Nanobody variants against a Rhizobiaceae toxin

The surface this nanobody covers lies mostly near the N-terminus of its target, a toxin from Rhizobiaceae. It takes in the tip of the chain, the first strand, part of a later strand and the sides of two helices.

Target sequence: MKFYRLSPLAEADIEQIWRYTFENWSSAQADRYIDDLFDAFELLADNPSMAQRGHGVTAGYRRYRVGHHLIFYKPAAGKGVEIIRILHEKSDMLRHLRFD

Starting nanobody: EVQLVESGGGLVQAGGSLRLSCAASGFTFSKYRMDWYRQAPGKQRVVVASIYGRGITRYSNSVKGRFTISRDNAKNTVYLQMNSLKPEDTAVYYCAAGGYDDSGTSYEYWGQGTQVTVSS

Computed backbone of the complex, before any changes:
Amino acid sequence: MKFYRLSPLAEADIEQIWRYTFENWSSAQADRYIDDLFDAFELLADNPSMAQRGHGVTAGYRRYRVGHHLIFYKPAAGKGVEIIRILHEKSDMLRHLRFD
Amino acid sequence: EVQLVESGGGLVQAGGSLRLSCAASGFTFSKYRMDWYRQAPGKQRVVVASIYGRGITRYSNSVKGRFTISRDNAKNTVYLQMNSLKPEDTAVYYCAAGGYDDSGTSYEYWGQGTQVTVSS
């Protein structure tokens, strides 16, 4: 079992990304983009130390790029990772994240 | 104590349908990702479908379009509707839960499994 957890806000972010991609391109492109996000969650769960070294660290949170979005995550208590937010790279909401 | 109890397995002819149920207790069901796994004879246990707290669903490529995972939070139950069954779907099917307790500790729980046998 690949172990990761999505925060409620991350689940909502995924729904919004799917809807936006569907409205602007197609359901097939939206499904593929969401597949890429979930593939990244599994990669991060398998490679906590690699992600720690290679993908930016700000005060306990890390980021990992998929397409035009940044996945913000931290190690879970116990095993795996906790996916906190998934935000567009140009989002003004990036100013609202704590990077401690 | 967490319990996950699967039911609904059985013998069915190819092309047929079955609906598996998993009754859950001992945790806050509505916040947890629920999974169905299967293990065919001599094979590793693999994930088949997942449903997240907000209702996002994910499927393996081998069952996409044929299987549908759903949940009923009022009954603390997760379902797997299996249509267009093939002999290759023969396996023991397991319900699993992943999530937090109130302290933020991640949990992984498994049911006992239910046998699905698809005959030619």
């Amino acid at each position: 079992m690949k172990f990761y957890r999505l925060s409620p806000l991350a689940e909502a972010d995924i729904e919004q990304i799917w809807r936006y991609t569907f409205e602007n391109w197609s359901s097939a492109q939206a499904d593929r983009y969401i597949d890429d996000l979930f593939d990244a969650f599994e990669l991060l769960a398998d490679n906590p130390s690699m992600a720690q070294r290679g993908h930016g660290v700000t005060a306990g949170y890390r980021r990992y790029r998929v397409g035009h979005h940044l996945i913000f995550y931290k190690p879970a208590a116990g095993k795996g990772v906790e996916i906190i937010r998934i935000l567009h790279e140009k989002s003004d909401m990036l100013r609202h994240l704590r990077f401690d | 104590e967490v319990q996950l109890v699967e039911s609904g397995g059985g013998l069915v002819q190819a092309g047929g349908s079955l609906r598996l149920s998993c009754a859950a207790s001992g945790f806050t069901f509505s916040k947890y990702r629920m999974d169905w796994y299967r293990q065919a004879p001599g094979k590793q246990r693999v994930v088949v479908a997942s449903i997240y707290g907000r209702g996002i669903t994910r499927y393996s490529n081998s069952v996409k379009g044929r299987f549908t995972i759903s949940r009923d939070n009022a009954k603390n139950t997760v379902y797997l509707q299996m249509n267009s069954l093939k002999p290759e779907d023969t396996a023991v099917y397991y319900c699993a839960a992943g999530g937090y307790d109130d302290s933020g500790t991640s949990y992984e729980y498994w049911g006992q499994g239910t046998q699905v046998t698809v005959s030619s």

All structures here are computed, and every verdict on binding reflects a model's judgement of the interface, not a measurement. Residues are numbered sequentially along each chain, not by an antibody scheme. Edits are always made to the binder, starting from the best design so far, called the template.

1. Q: What does E108Y do in CDR3? A: The variant comes out far behind in the prediction. The binder's Glu108 rests against the target's Met1, whereas with tyrosine the model finds no reliable placement. An acid may suit the positively charged N-terminus better than a bulky ring does.

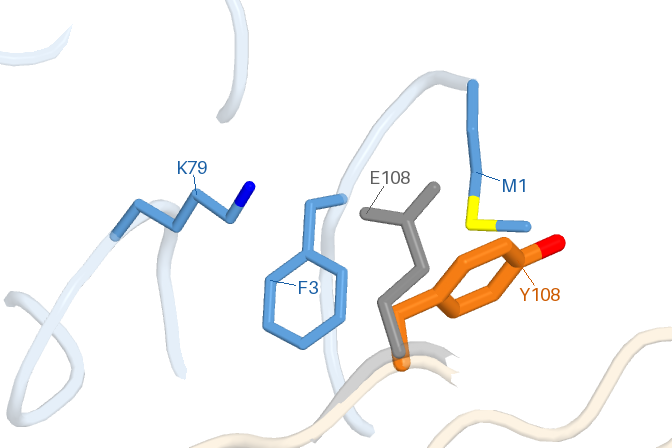
E108Y laid onto the template's pose near target Met1 and Phe3, with the old side chain gray, the new one orange and target residues blue. These views use one predicted model apiece and draw its polar contacts as dashes; the text counts only contacts that most of the models share.

2. Q: How do Y52L and R54M fare together in CDR2? A: Computed binding drops sharply. The binder's Tyr52 hydrogen-bonds to target Tyr4 and lies against Leu6 and Phe38, while binder Arg54 forms a salt bridge with target Glu15. Leucine and methionine cannot make these polar links, which may explain why no dependable pose emerges.

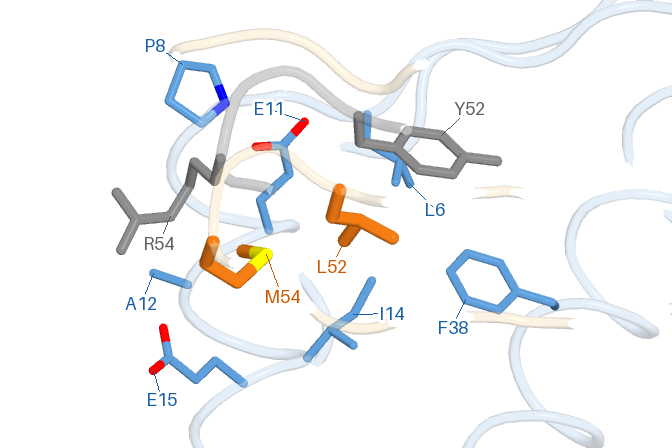
Y52L and R54M beside target Leu6, Glu11, Glu15 and Phe38.

3. Q: What about I56P in CDR2 with G104A in CDR3? A: This is a much poorer predicted binder, with no convincing pose. The binder's Ile56 nestles among target Glu11, Ile14, Glu15 and Phe38, while Gly104 only grazes target Ala77. Proline could reduce that packing and distort the loop, though the two edits cannot be separated.

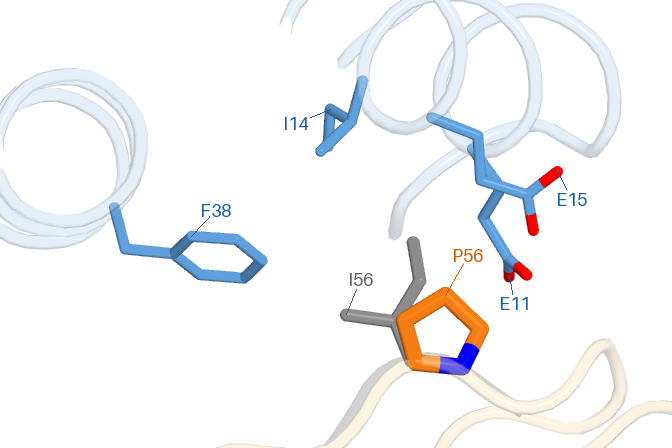
I56P on the template's pose, near target Ile14 and Phe38.

4. Q: What follows from Y100R and Y107L, both in CDR3? A: The prediction puts this variant far behind and leaves its placement uncertain. The binder's Tyr100 leans on target Arg5 and Glu82, while Tyr107 has no lasting contact. The new arginine might repel target Arg5, or the leucine might alter the loop's shape.

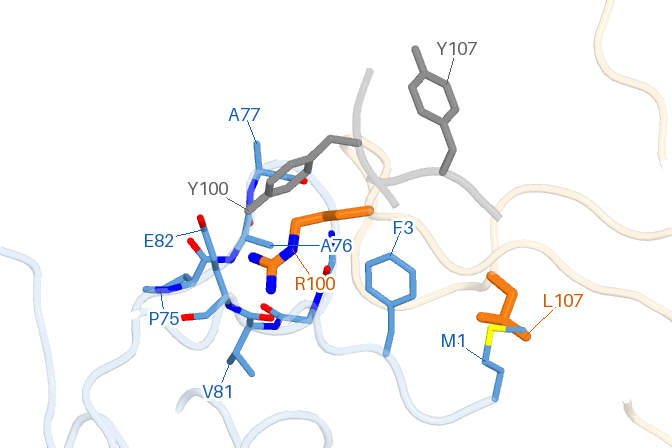
Y100R and Y107L on the template's pose, near target Phe3, Ala76 and Glu82.

5. Q: How does R58W in CDR2 combine with G104I in CDR3? A: Computed binding goes down steeply, and no pose is trustworthy. The binder's Arg58 pairs with target Asp35 and lies against Phe38. Tryptophan cannot keep that salt bridge, and isoleucine may stiffen a loop at the interface's edge. Either could matter.

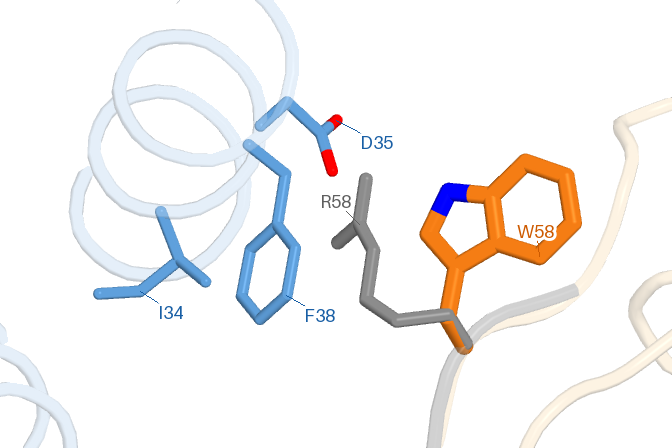
R58W on the template's pose, near target Ile34, Asp35 and Phe38.

6. Q: What does Y100K do alone? A: It makes a far poorer predicted binder. The ring lying against target Arg5 and Glu82 gives way to a flexible, positively charged chain, and the model cannot settle the complex. Together with variant 4, this suggests that positive charge is unwelcome here despite the nearby glutamate.

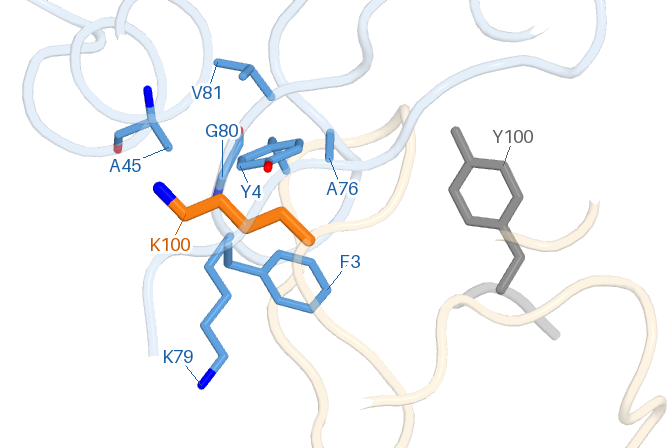
Y100K on the template's pose, near target Phe3, Tyr4 and Val81.

7. Q: Where do R33Y in CDR1 and R58S in CDR2 leave the design? A: Far behind in the prediction, without a reliable pose. The binder's Arg33 hydrogen-bonds to the backbone of target Tyr4, and its Arg58 pairs with target Asp35. Serine gives up that charge pair and tyrosine may crowd the strand, but neither effect is isolated.

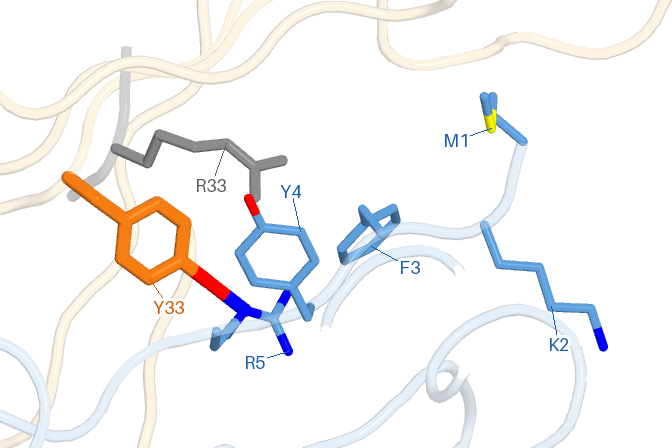
R33Y beside target Lys2, Phe3 and Tyr4.

8. Q: What happens with Y52L and R54F? A: Computed binding falls a long way. As in variant 2, the edits remove the side chains that bond to target Tyr4 and Glu15, and the placement becomes doubtful. Purely hydrophobic replacements seem a poor match for this partly acidic patch, although the shared Y52L could account for both results.

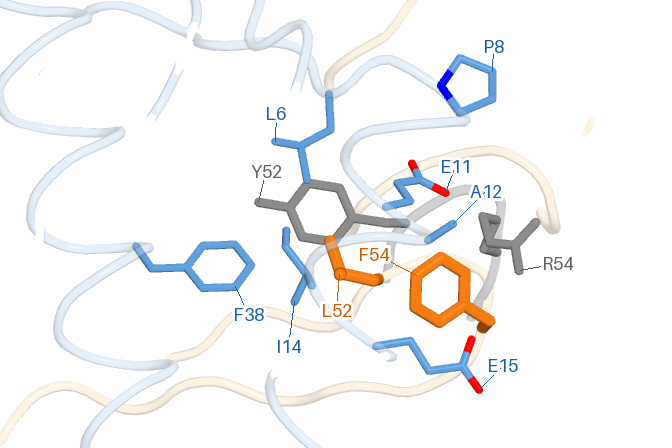
Y52L and R54F beside target Leu6, Glu11, Glu15 and Phe38.

9. Q: How do Y100W and G104S fare in CDR3? A: The variant comes out ahead in the prediction and becomes the template. The binder's Trp100 keeps target Arg5 and Glu82 and also reaches Leu6, Ser7 and Ile84. Its Ser104 merely brushes the target. The broader ring plausibly covers more strand surface, but the gain belongs to the pair.

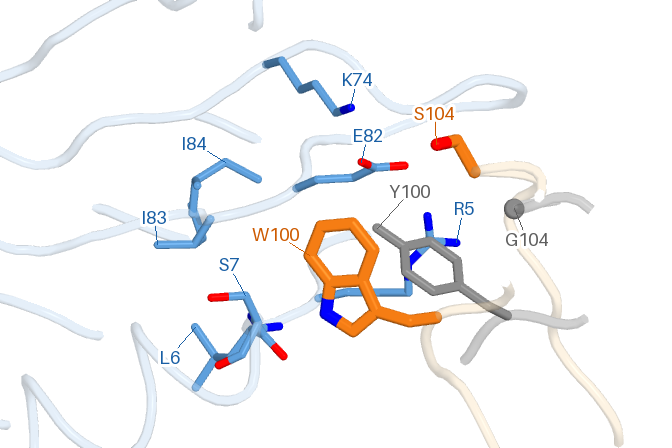
Y100W and G104S near target Arg5, Ser7, Glu82 and Ile84.

10. Q: What do R54N and R58W do in CDR2? A: They give a much poorer predicted binder. The template's two arginines form salt bridges with Glu15 and Asp35 on the target's helices. Both replacements are neutral, and the lost charge pairing may be why the model finds no firm arrangement.

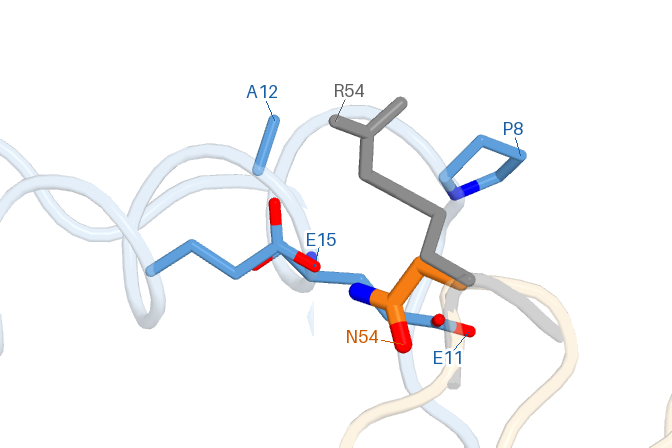
R54N on the template's pose, near target Glu11 and Glu15.

11. Q: What about G99E with W100I in CDR3? A: Computed binding is about level, so the template stays. The pose shifts, and binder Ile100 takes over Gly99's backbone hydrogen bond to target Arg5, while Glu99 finds no steady partner. Ile100 also meets target Ala76 and Val81, and binder Ser104 gains a backbone bond to target Ala77. These contacts may offset losing the ring.

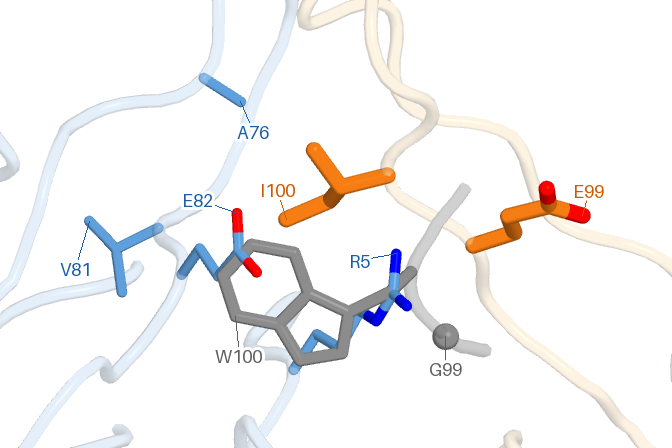
G99E and W100I near target Arg5, Ala76 and Val81, with the old binder laid onto the new pose.

12. Q: How does R54V in CDR2 combine with W100F in CDR3? A: The pair lands far behind in the prediction, with no credible pose. Valine cannot replace the salt bridge to target Glu15, and phenylalanine offers the target's strands less surface than tryptophan. Their shares of the loss are unknown.

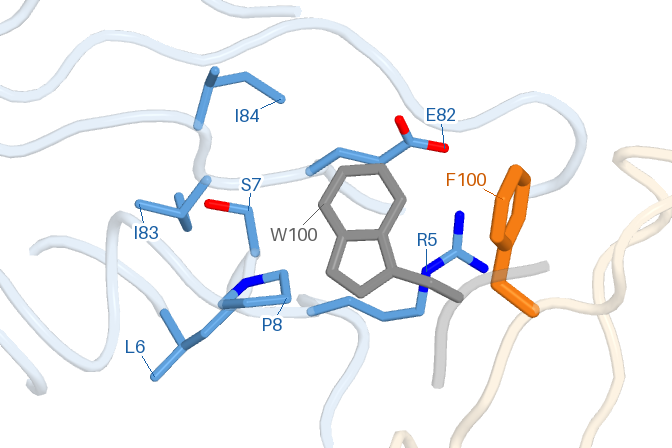
W100F on the template's pose, near target Arg5, Ser7 and Glu82.

13. Q: What follows from W100Y and S106Y in CDR3? A: Computed binding goes up, and both edits enter the template. The binder's restored Tyr100 sits against target Ser7 and Pro8 and hydrogen-bonds to Glu82. Its Tyr106 rests on target Arg5, which serine only skimmed. Two rings may cover this surface better than one, even though CDR2 loses some contacts with target Glu11.

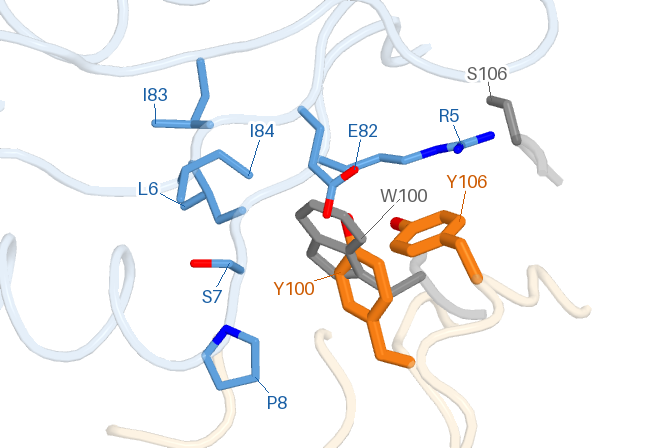
W100Y and S106Y beside target Arg5, Ser7, Pro8 and Glu82.

14. Q: What do R33V in CDR1 and Y106Q in CDR3 produce? A: A poorer predicted binder. In this template Arg33 lies against target Lys2. Valine hardly reaches that lysine, which gains bonds to the binder's Asp35 and Ser50. The binder's Gln106 still meets target Arg5, so perhaps losing the flat aromatic face outweighs those gains.

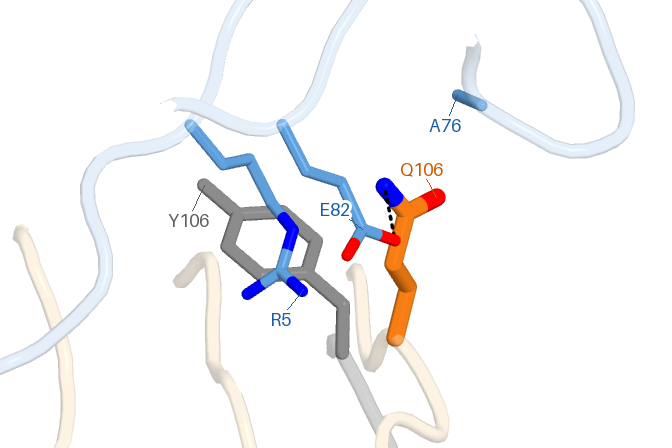
Y106Q near target Arg5, Ala76 and Glu82.

15. Q: How do R54V and Y100F fare together? A: Computed binding drops heavily, and the pose is unresolved. Valine removes the charge that pairs with target Glu15, while phenylalanine lacks the hydroxyl suited to bonding with target Glu82. Both acids lose a polar partner, and either loss could contribute.

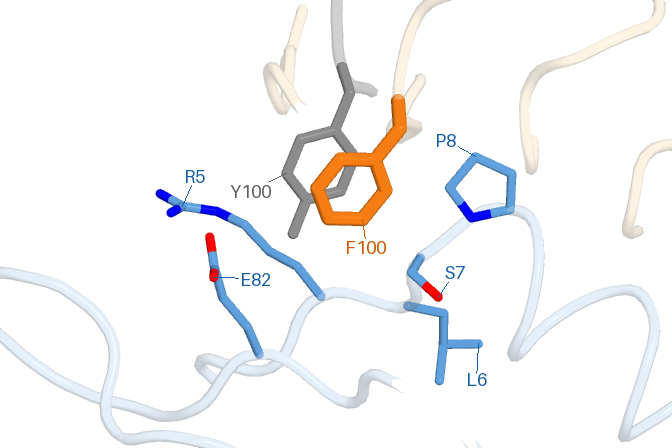
Y100F beside target Ser7, Pro8 and Glu82.

16. Q: What does R33T do alone in CDR1? A: It gives a better predicted binder and joins the template. Where arginine pressed against target Lys2, threonine makes only glancing contact. That lysine gains a salt bridge with binder Asp35 and a hydrogen bond with binder Ser50, and the framework's Arg45 bonds backbone to backbone with target Met1. Removing a long, positive neighbour probably lets the lysine settle in. Variant 14 shows similar lysine bonds, but also lacks Tyr106.

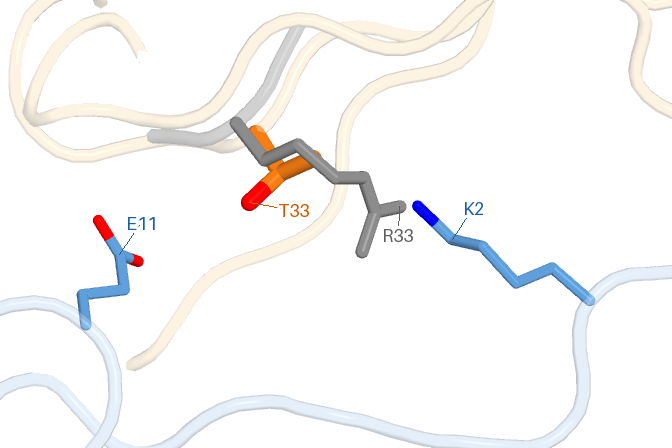
R33T near target Lys2 and Glu11.

17. Q: What about R54G in CDR2 with S104G in CDR3? A: The variant comes out behind in the prediction. The binder's Gly54 scarcely meets target Glu11 and Glu15, and the salt bridge is gone, although binder Thr33 gains a hydrogen bond to Glu11. Position 104 has no stable contact either way. The lost arginine is the likelier cause, but added loop flexibility may also count.

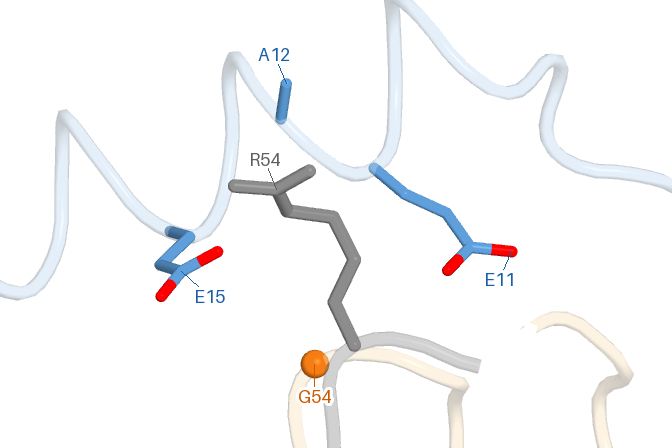
R54G beside target Glu11, Ala12 and Glu15.

18. Q: How does Y106E fare in CDR3? A: Computed binding goes down. Glutamate might be expected to pair with target Arg5, yet it hardly touches the residue on which tyrosine rested. The backbone bond to target Met1 also disappears, and binder Ile56 trades target Phe38 for Glu11 and Glu15. Ring packing seems more useful here than opposite charge.

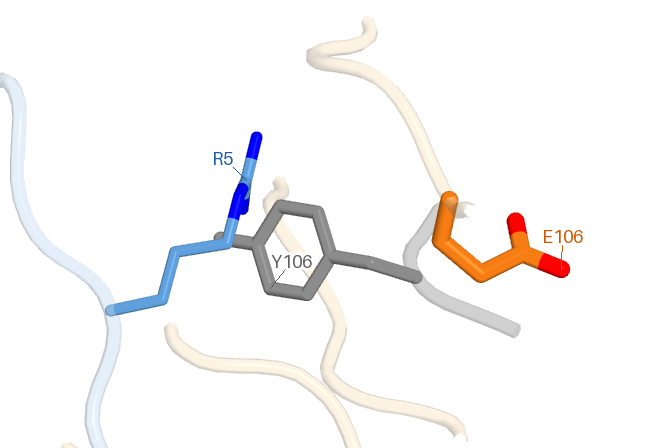
Y106E beside target Arg5.

19. Q: What happens with S50Y in CDR2? A: The variant falls far behind in the prediction. The binder's Ser50 hydrogen-bonds to target Lys2, whereas tyrosine leans on that lysine and bonds to target Tyr4. The binder's Tyr52 loses its hydrogen bonds to both, and the backbone link to target Met1 goes too. The larger ring apparently disrupts its neighbours.

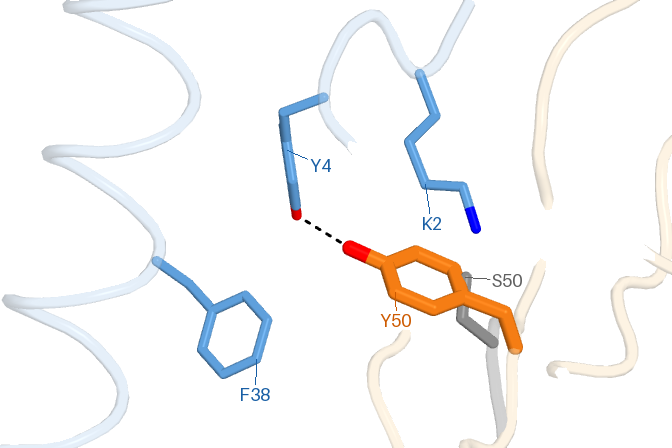
S50Y near target Lys2, Tyr4 and Phe38.

The best design overall is variant 16, which differs from the start by R33T, G104S and S106Y. It is a far better predicted binder than the starting nanobody, with moderate confidence in its modelled interface.

Final nanobody: EVQLVESGGGLVQAGGSLRLSCAASGFTFSKYTMDWYRQAPGKQRVVVASIYGRGITRYSNSVKGRFTISRDNAKNTVYLQMNSLKPEDTAVYYCAAGGYDDSSTYYEYWGQGTQVTVSS

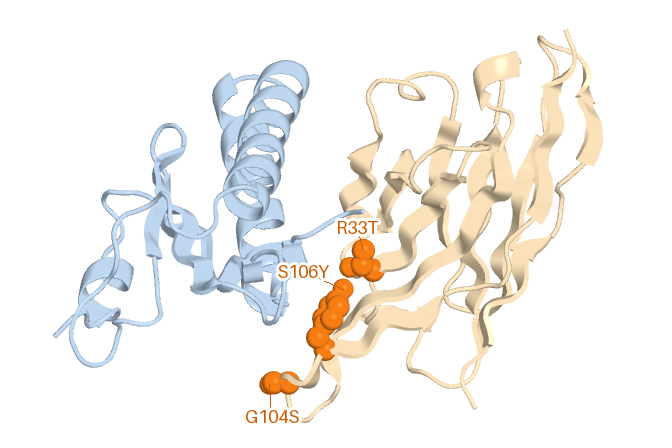
The final complex, with the target pale blue, the binder pale orange and the side chains changed by R33T, G104S and S106Y as orange spheres.

At the target's helices, the predictions favor positive charges around a hydrophobic centre. The binder's Arg54 and Arg58 pair with target Glu15 and Asp35, while its Tyr52 and Ile56 cover target Phe38. These positions are only edited in pairs, so their individual worth is inferred. Along the strands, aromatic side chains are favored, with binder Tyr100 bonding to target Glu82 and binder Tyr106 lying on target Arg5.

At the target's N-terminus, the predictions favor room and polar partners. Small side chains at binder positions 33 and 50 appear to let target Lys2 reach binder Asp35, while the framework's Tyr37, Arg45 and Trp110 hold target Met1. The changes to avoid, by these predictions, are positive charge at binder position 100, glutamate at 106, tyrosine at 50 or 108, and combinations that strip CDR2 of its charged and hydrogen-bonding groups.